Student: What is the target, and where is the site?

Tutor: It is a bacterial DUF7336 domain-containing protein, possibly just one domain. The site spans several strands, adjoining loops and the C-terminal tail. Structures and binding effects here are all computed, not measured.

Student: The target sequence is: MKYVYLLQHSYEYEYKGEIFDEIKIIGVFATKENAEKVIDKYNSLPGFKDHPLECFHIDKFEVDNISSWDEGFLKWEDAY

The starting nanobody, numbered sequentially rather than by an antibody scheme, is: QVQLVESGGGSVQAGGSLRLSCAASGVIVRFSKMGWFRQAPGKQREFVAAINFGYGRTYYADSVKGRFTITRDNAKNTMYLQMDSLKPEDTAVYYCNAKRRIALFRYKSYWGQGTQVTVSS

Co-folded model of the target and the binder:
Amino acid sequence: MKYVYLLQHSYEYEYKGEIFDEIKIIGVFATKENAEKVIDKYNSLPGFKDHPLECFHIDKFEVDNISSWDEGFLKWEDAY
Amino acid sequence: QVQLVESGGGSVQAGGSLRLSCAASGVIVRFSKMGWFRQAPGKQREFVAAINFGYGRTYYADSVKGRFTITRDNAKNTMYLQMDSLKPEDTAVYYCNAKRRIALFRYKSYWGQGTQVTVSS
Repeated sequence: MKYVYLLQHSYEYEYKGEIFDEIKIIGVFATKENAEKVIDKYNSLPGFKDHPLECFHIDKFEVDNISSWDEGFLKWEDAY
Repeated sequence: QVQLVESGGGSVQAGGSLRLSCAASGVIVRFSKMGWFRQAPGKQREFVAAINFGYGRTYYADSVKGRFTITRDNAKNTMYLQMDSLKPEDTAVYYCNAKRRIALFRYKSYWGQGTQVTVSS
């Protein structure tokens, strides 16, 4: 099985009474360890260092695998 | 701080109708999905109905199809559940749920505190 790891950073902010999300896709990595090393570096950079570590997200994906909507999106279990 | 507030619950005789409402309080929030769940005494929480923000596609549990109608008012950021032909089996605490996308493949889920619906035979 071959996997890749998506590294993102996101946080919410309020502007003029509305909640927004600032989302950054940092990269896709062959190993979780490589993504974690990037977090260690980025957490020292301007902006990133001002937010909790929990704003970094690593998500694992199997290459060539369909991970969602296995039966479409007409049933609530697949859509919600 | 975002809070979902349900309203419209109460007691009704079998065959009657109720309309539930769910609205966010505090700041303006754009939800991607909203829905209703219910929990009867001694049972697991179960899905009732949902509405997709984009298409407005609606989903219903088999037990409520044809009797319940979910709608939304985008201008008021409010979701409604019209419950017709109510049965004693519909007696439960009804919970509003809403989801906001916070990153690719990640959602923040919000729950209301619930509103009681009681249907007498």

What about lysine in place of the binder's Val27, threonine in place of Ile28 and phenylalanine in place of Arg106?

Tutor: In CDR1, Val27 touches target Glu14 and Ile19, and Ile28 pairs backbones with Gly17 and Ile19. CDR3's Arg106 forms a salt bridge with target Asp59. The variant is expected to hurt badly. No reliable pose emerges; losing that bridge may contribute.

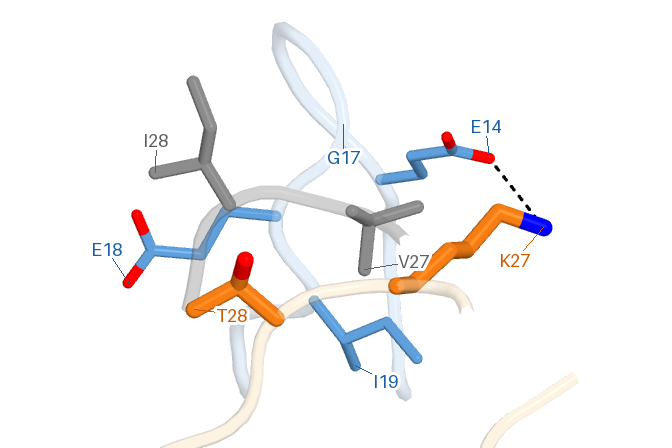
Thr28 and Lys27 near target Glu14, Gly17, Glu18 and Ile19, with old side chains gray, new ones orange and target residues blue. The close-ups each come from a single predicted structure, whose polar contacts are dashed; the text goes by what most predictions agree on, which may be fewer bonds.

Student: Valine in place of Tyr55, proline in place of Arg101 and tryptophan in place of Phe105?

Tutor: Tyr55, in CDR2, has no stable partner, Arg101 grazes target Asp21, and Phe105 rests on Leu6 and Phe61. These changes are expected to enhance affinity and give the new working design. Val55 meets target Trp69 and Phe73, plausibly adding hydrophobic burial, while Trp105 keeps only Phe61. The hydrogen bond to target Ala79 passes from binder Lys33 to Asn52.

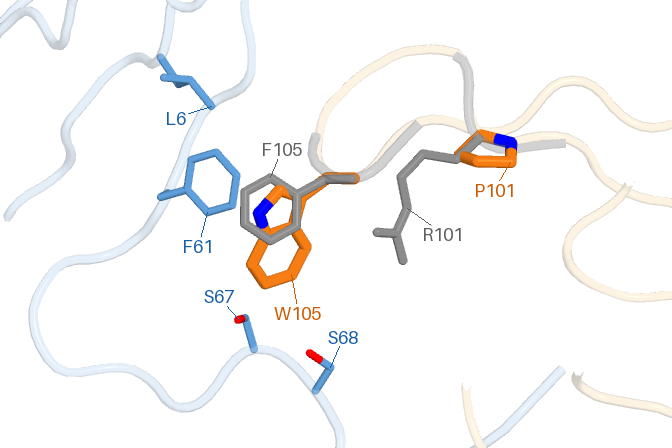
Trp105 and Pro101, with target Leu6 and Phe61.

Student: Isoleucine in place of both Val29 and Asn97, with serine in place of Gly35?

Tutor: Val29 touches target Ile19; Gly35 and Asn97 hydrogen-bond to the target's final residue, Tyr80. By the model, this variant is much less likely to bind. Both bonding positions lose Tyr80, perhaps because serine crowds it and isoleucine lacks a polar side chain.

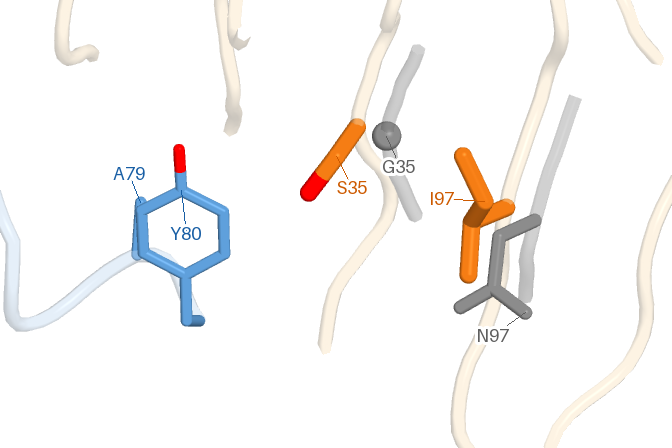
Ile97 and Ser35, with target Ala79 and Tyr80.

Student: Isoleucine in place of Val27, and histidine in place of both Tyr59 and Lys108?

Tutor: Val27 contacts target Glu14 and Ile19, Tyr59 bonds to Phe73's backbone and lies along the tail, and Lys108 pairs with Glu12. This is expected to reduce affinity sharply. The pose is uncertain; histidine, shorter and mostly neutral, probably fills neither role.

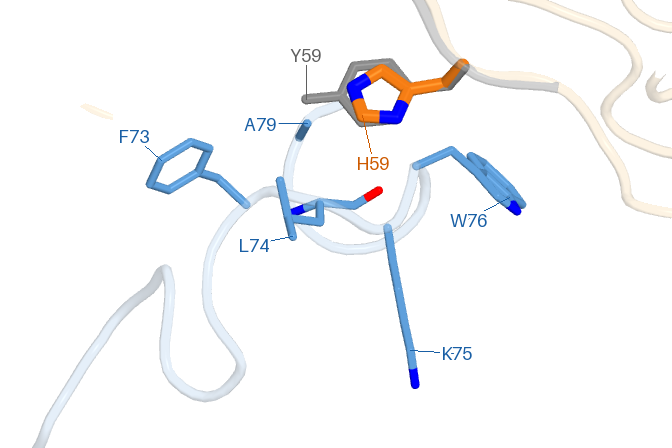
His59 overlaid on the earlier pose, with target Phe73 to Trp76 and Ala79.

Student: Isoleucine in place of Met34, aspartate in place of Gly54 and phenylalanine in place of Leu104?

Tutor: Met34 brushes target Tyr80, Gly54 has no steady contact, and Leu104 touches Ile25 and bonds to Gln8 through backbone. The combination is expected to help and is carried forward. Phe104 keeps that bond, and binder Lys33 regains target Ala79, but the contacts don't clearly explain the gain.

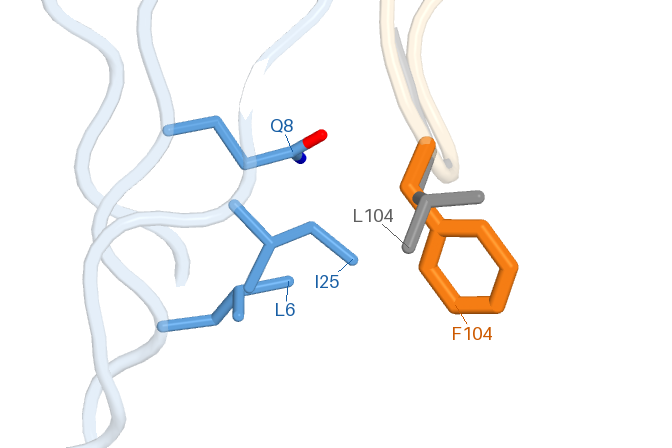
Phe104, with target Leu6, Gln8 and Ile25.

Student: Leucine in place of Asn97, methionine in place of Pro101 and tyrosine in place of Arg106?

Tutor: Asn97 holds target Tyr80, Pro101 skims Asp21, and Arg106 engages His57 and Asp59. Binding becomes far less likely, by the model. No dependable pose appears, possibly because two polar anchors go together.

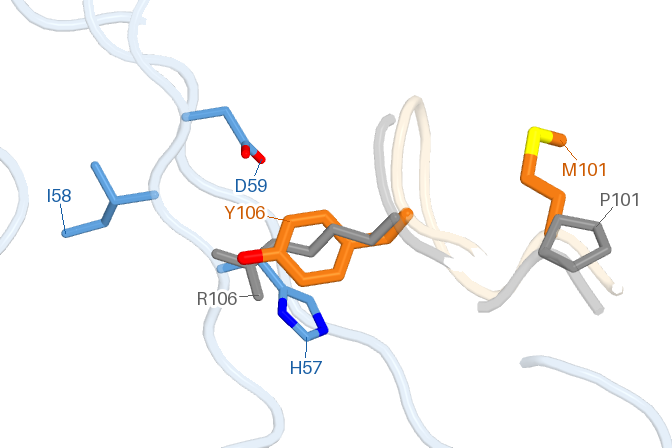
Tyr106 and Met101, with target His57, Ile58 and Asp59.

Student: Methionine in place of Asn97, tryptophan in place of Ala103 and asparagine in place of Arg106?

Tutor: Between those same anchors, Ala103 lightly touches target Gln8, Ser10, Ile23 and His57. The changes are expected to hurt greatly. The placement is unresolved, though tryptophan might add crowding to the lost polar contacts.

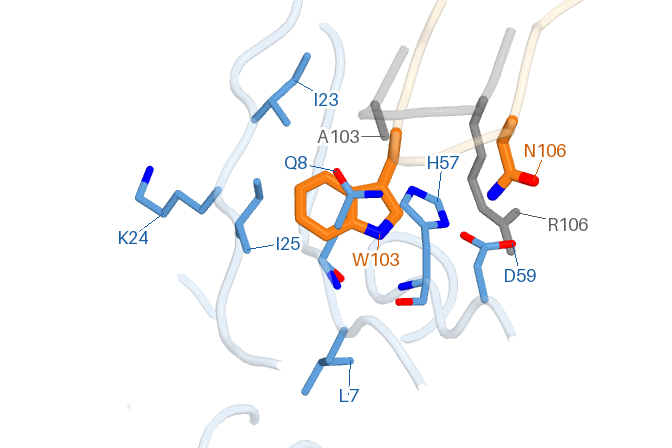
Trp103 and Asn106 overlaid on the earlier pose, with target Gln8, Ile23, His57 and Asp59.

Student: Threonine in place of Ile28, methionine in place of Ile34 and glutamate in place of Lys99?

Tutor: Ile28 pairs with target Gly17 and Ile19, Ile34 grazes Tyr80, and Lys99 bonds to Tyr80's backbone. Expected affinity falls steeply. Thr28 keeps its pairing, but the pose shifts and Glu99 loses Tyr80, whose terminal carboxylate may repel it.

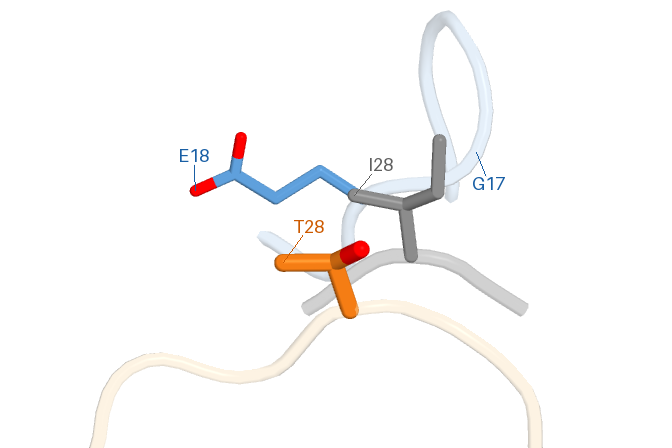
Thr28, with target Gly17 and Glu18.

Student: Tyrosine in place of Val27, aspartate in place of Gly56 and phenylalanine in place of Trp105?

Tutor: Val27 sits against target Glu14 and Ile19, Gly56 has no lasting contact, and Trp105 touches Phe61. By the model this variant is more likely to bind, so it becomes the working design. Tyr27 adds target Gly17, Phe105 recovers Leu6, and binder Phe104 now packs against target Gln8 and Ile23. Broader packing may explain it, though no change is isolated.

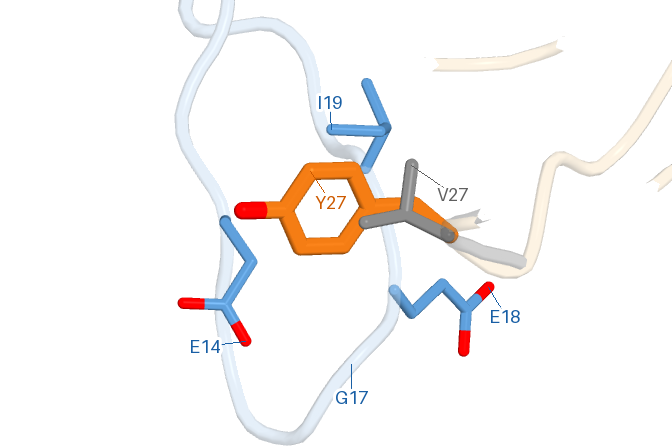
Tyr27, with target Glu14, Gly17, Glu18 and Ile19.

Student: Isoleucine in place of Tyr59, leucine in place of Phe105 and arginine in place of Lys108?

Tutor: Tyr59 covers target Phe73 through Trp76 and Ala79, Phe105 covers Leu6 and Phe61, and Lys108 pairs with Glu12. This is expected to hurt substantially. Arg108 preserves the salt bridge, but Ile59 retains only Trp76 and Leu105 only Phe61, suggesting the rings supply needed reach.

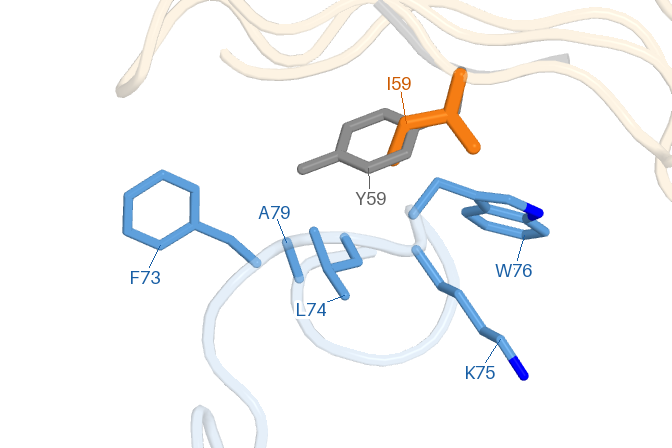
Ile59, with target Phe73 to Trp76 and Ala79.

Student: Valine in place of Arg30, serine in place of Arg100 and glycine in place of Arg106?

Tutor: Arg30 pairs with target Glu18, Arg100 with Glu12 and Asp21, and Arg106 with Asp59. The variant is expected to reduce affinity greatly. No convincing complex forms, presumably because this acidic surface loses its countercharges.

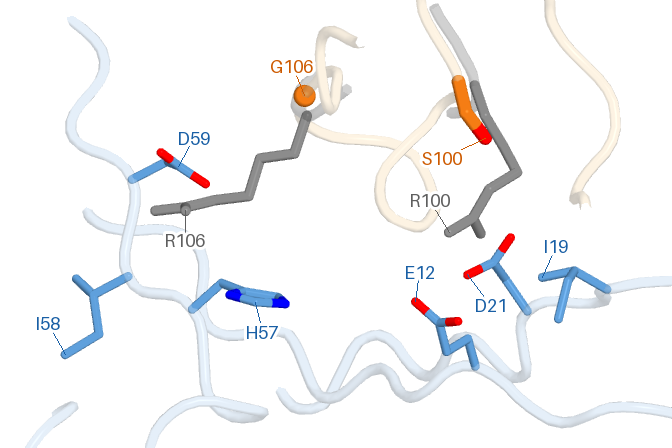
Ser100 and Gly106 overlaid on the earlier pose, with target Glu12, Asp21 and Asp59.

Student: Phenylalanine in place of Tyr59, arginine in place of Lys99 and serine in place of Phe104?

Tutor: Tyr59 and Lys99 bond to the backbones of target Phe73 and Tyr80, respectively; Phe104 lies on Gln8, Ile23 and Ile25. The model makes binding much less likely. With no trustworthy pose, the missing hydroxyl at 59 and ring at 104 are only suspects.

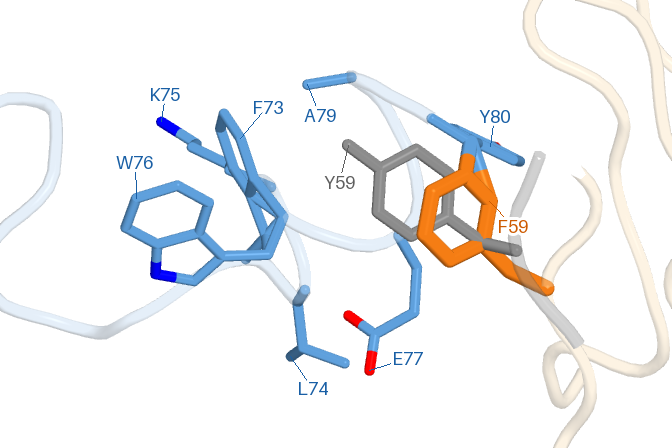
Phe59, with target Phe73 to Glu77, Ala79 and Tyr80.

Student: Tyrosine in place of Asn52, arginine in place of Tyr59 and leucine in place of Arg106?

Tutor: These hydrogen-bond to the backbones of target Ala79, Phe73 and Ile58, respectively. Replacing them is expected to hurt severely. The pose is indeterminate, perhaps because tail and strand contacts suffer together.

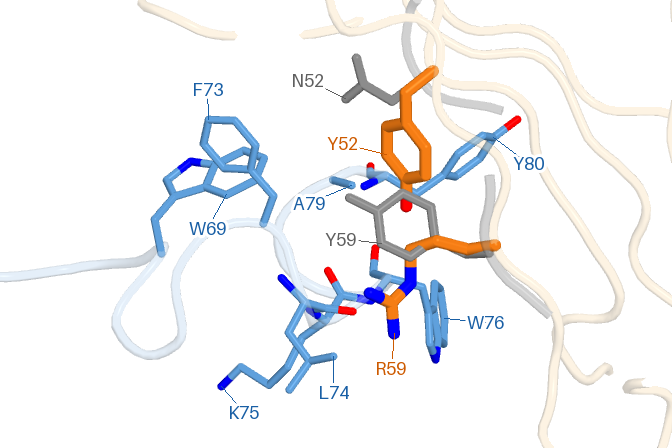
Arg59 and Tyr52 overlaid on the earlier pose, with target Phe73, Trp76 and Ala79.

Student: Valine in place of Tyr27, aspartate in place of Lys33 and leucine in place of Phe104?

Tutor: Tyr27 touches target Glu14, Gly17 and Ile19; Lys33 holds Ala79 and Tyr80; Phe104 covers Gln8, Ile23 and Ile25. Predicted affinity drops markedly. The pose moves, Val27 loses Gly17, Leu104 loses Ile23, and Asp33 disengages. Valine and leucine were tolerated earlier, so charge reversal near the target's terminus seems the likeliest cause.

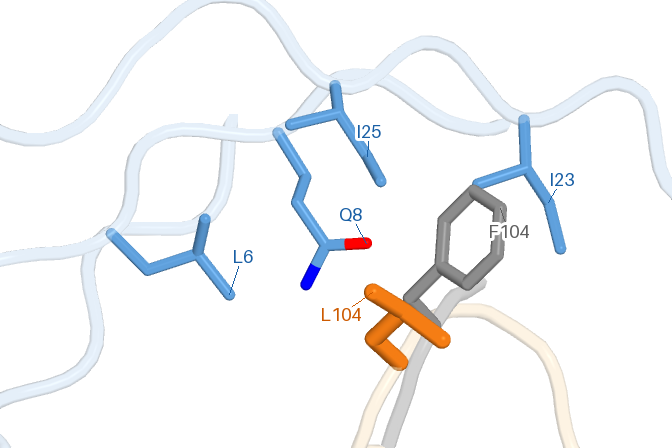
Leu104, with target Leu6, Gln8, Ile23 and Ile25.

Student: Glutamate in place of Lys33, lysine in place of Arg100 and threonine in place of Arg106?

Tutor: Lys33 grips the target's tail, while the arginines pair with its Glu12, Asp21 and Asp59. This set is expected to hurt heavily. It yields no credible pose, consistent with worse charge matching.

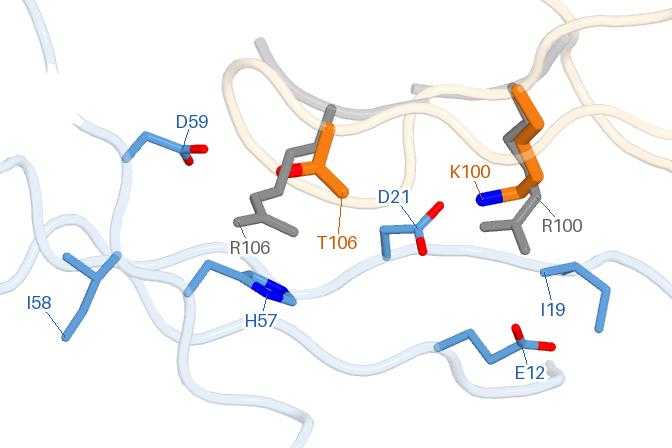
Lys100 and Thr106 overlaid on the earlier pose, with target Glu12, Asp21 and Asp59.

Student: Serine in place of Gly35, histidine in place of Arg100 and lysine in place of Arg106?

Tutor: Gly35 bonds to target Tyr80, and the arginines to those same acids. By the model, binding is far less likely. The pose stays unsettled despite a positive charge at 106; arginine's shape may matter, or the other changes may be responsible.

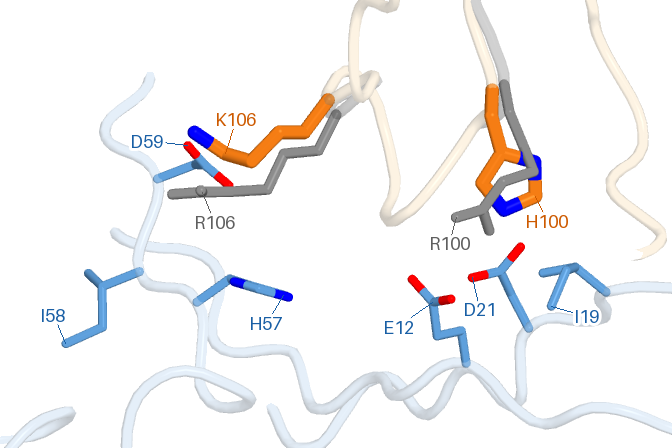
Lys106 and His100 overlaid on the earlier pose, with target Glu12, Asp21 and Asp59.

Student: Lysine in place of Ile102, threonine in place of Phe104 and tyrosine in place of Lys108?

Tutor: Ile102 and Phe104 make backbone bonds with target Ser10 and Gln8, and Lys108 pairs with Glu12. The changes are expected to reduce affinity considerably. No firm pose results, possibly reflecting lost packing and charge.

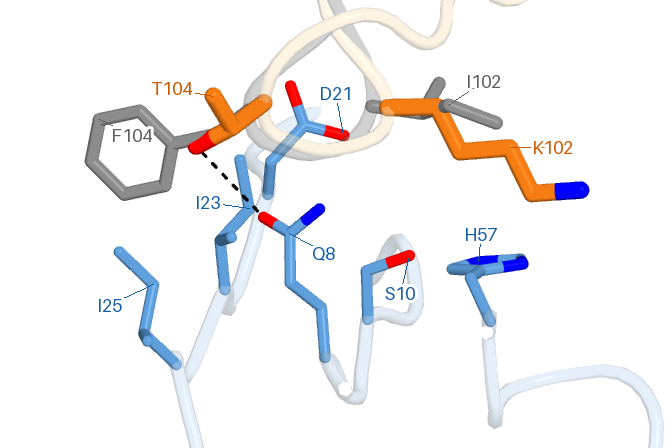
Thr104 and Lys102, with target Gln8, Ser10, Asp21, Ile23 and Ile25.

Student: Which design is best overall?

Tutor: The working design with Tyr27, Ile34, Asp54, Val55, Asp56, Pro101 and Phe104 is predicted to bind far better than the start, with a confidently modelled interface: QVQLVESGGGSVQAGGSLRLSCAASGYIVRFSKIGWFRQAPGKQREFVAAINFDVDRTYYADSVKGRFTITRDNAKNTMYLQMDSLKPEDTAVYYCNAKRPIAFFRYKSYWGQGTQVTVSS

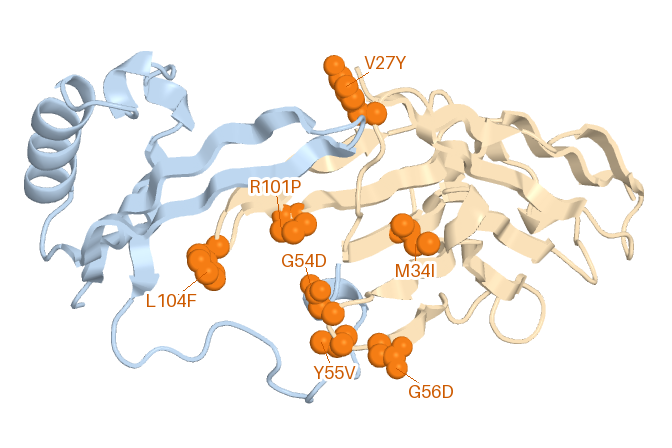
The final complex, target pale blue and binder pale orange, with side chains that differ from the start as orange spheres.

Student: What does this target want from a binder?

Tutor: Changes came in groups, so individual roles are inferred. Around target Ala79 and Tyr80, the predictions favor a binder with tiny Gly35, polar Asn52 and Asn97, and positive Lys33 and Lys99, with Tyr59 along the tail. They favor arginines at 30, 100 and 106 and a positive residue at 108 facing the target's acids. For packing, they favor aromatics at 27, 104 and 105 and a small hydrophobe at 55, alongside backbone bonds from 28, 102 and 104. They argue against acids at 33 or 99, hydrophobes at 97, small polar residues at 104, and replacing Gly35, Tyr59 or those arginines.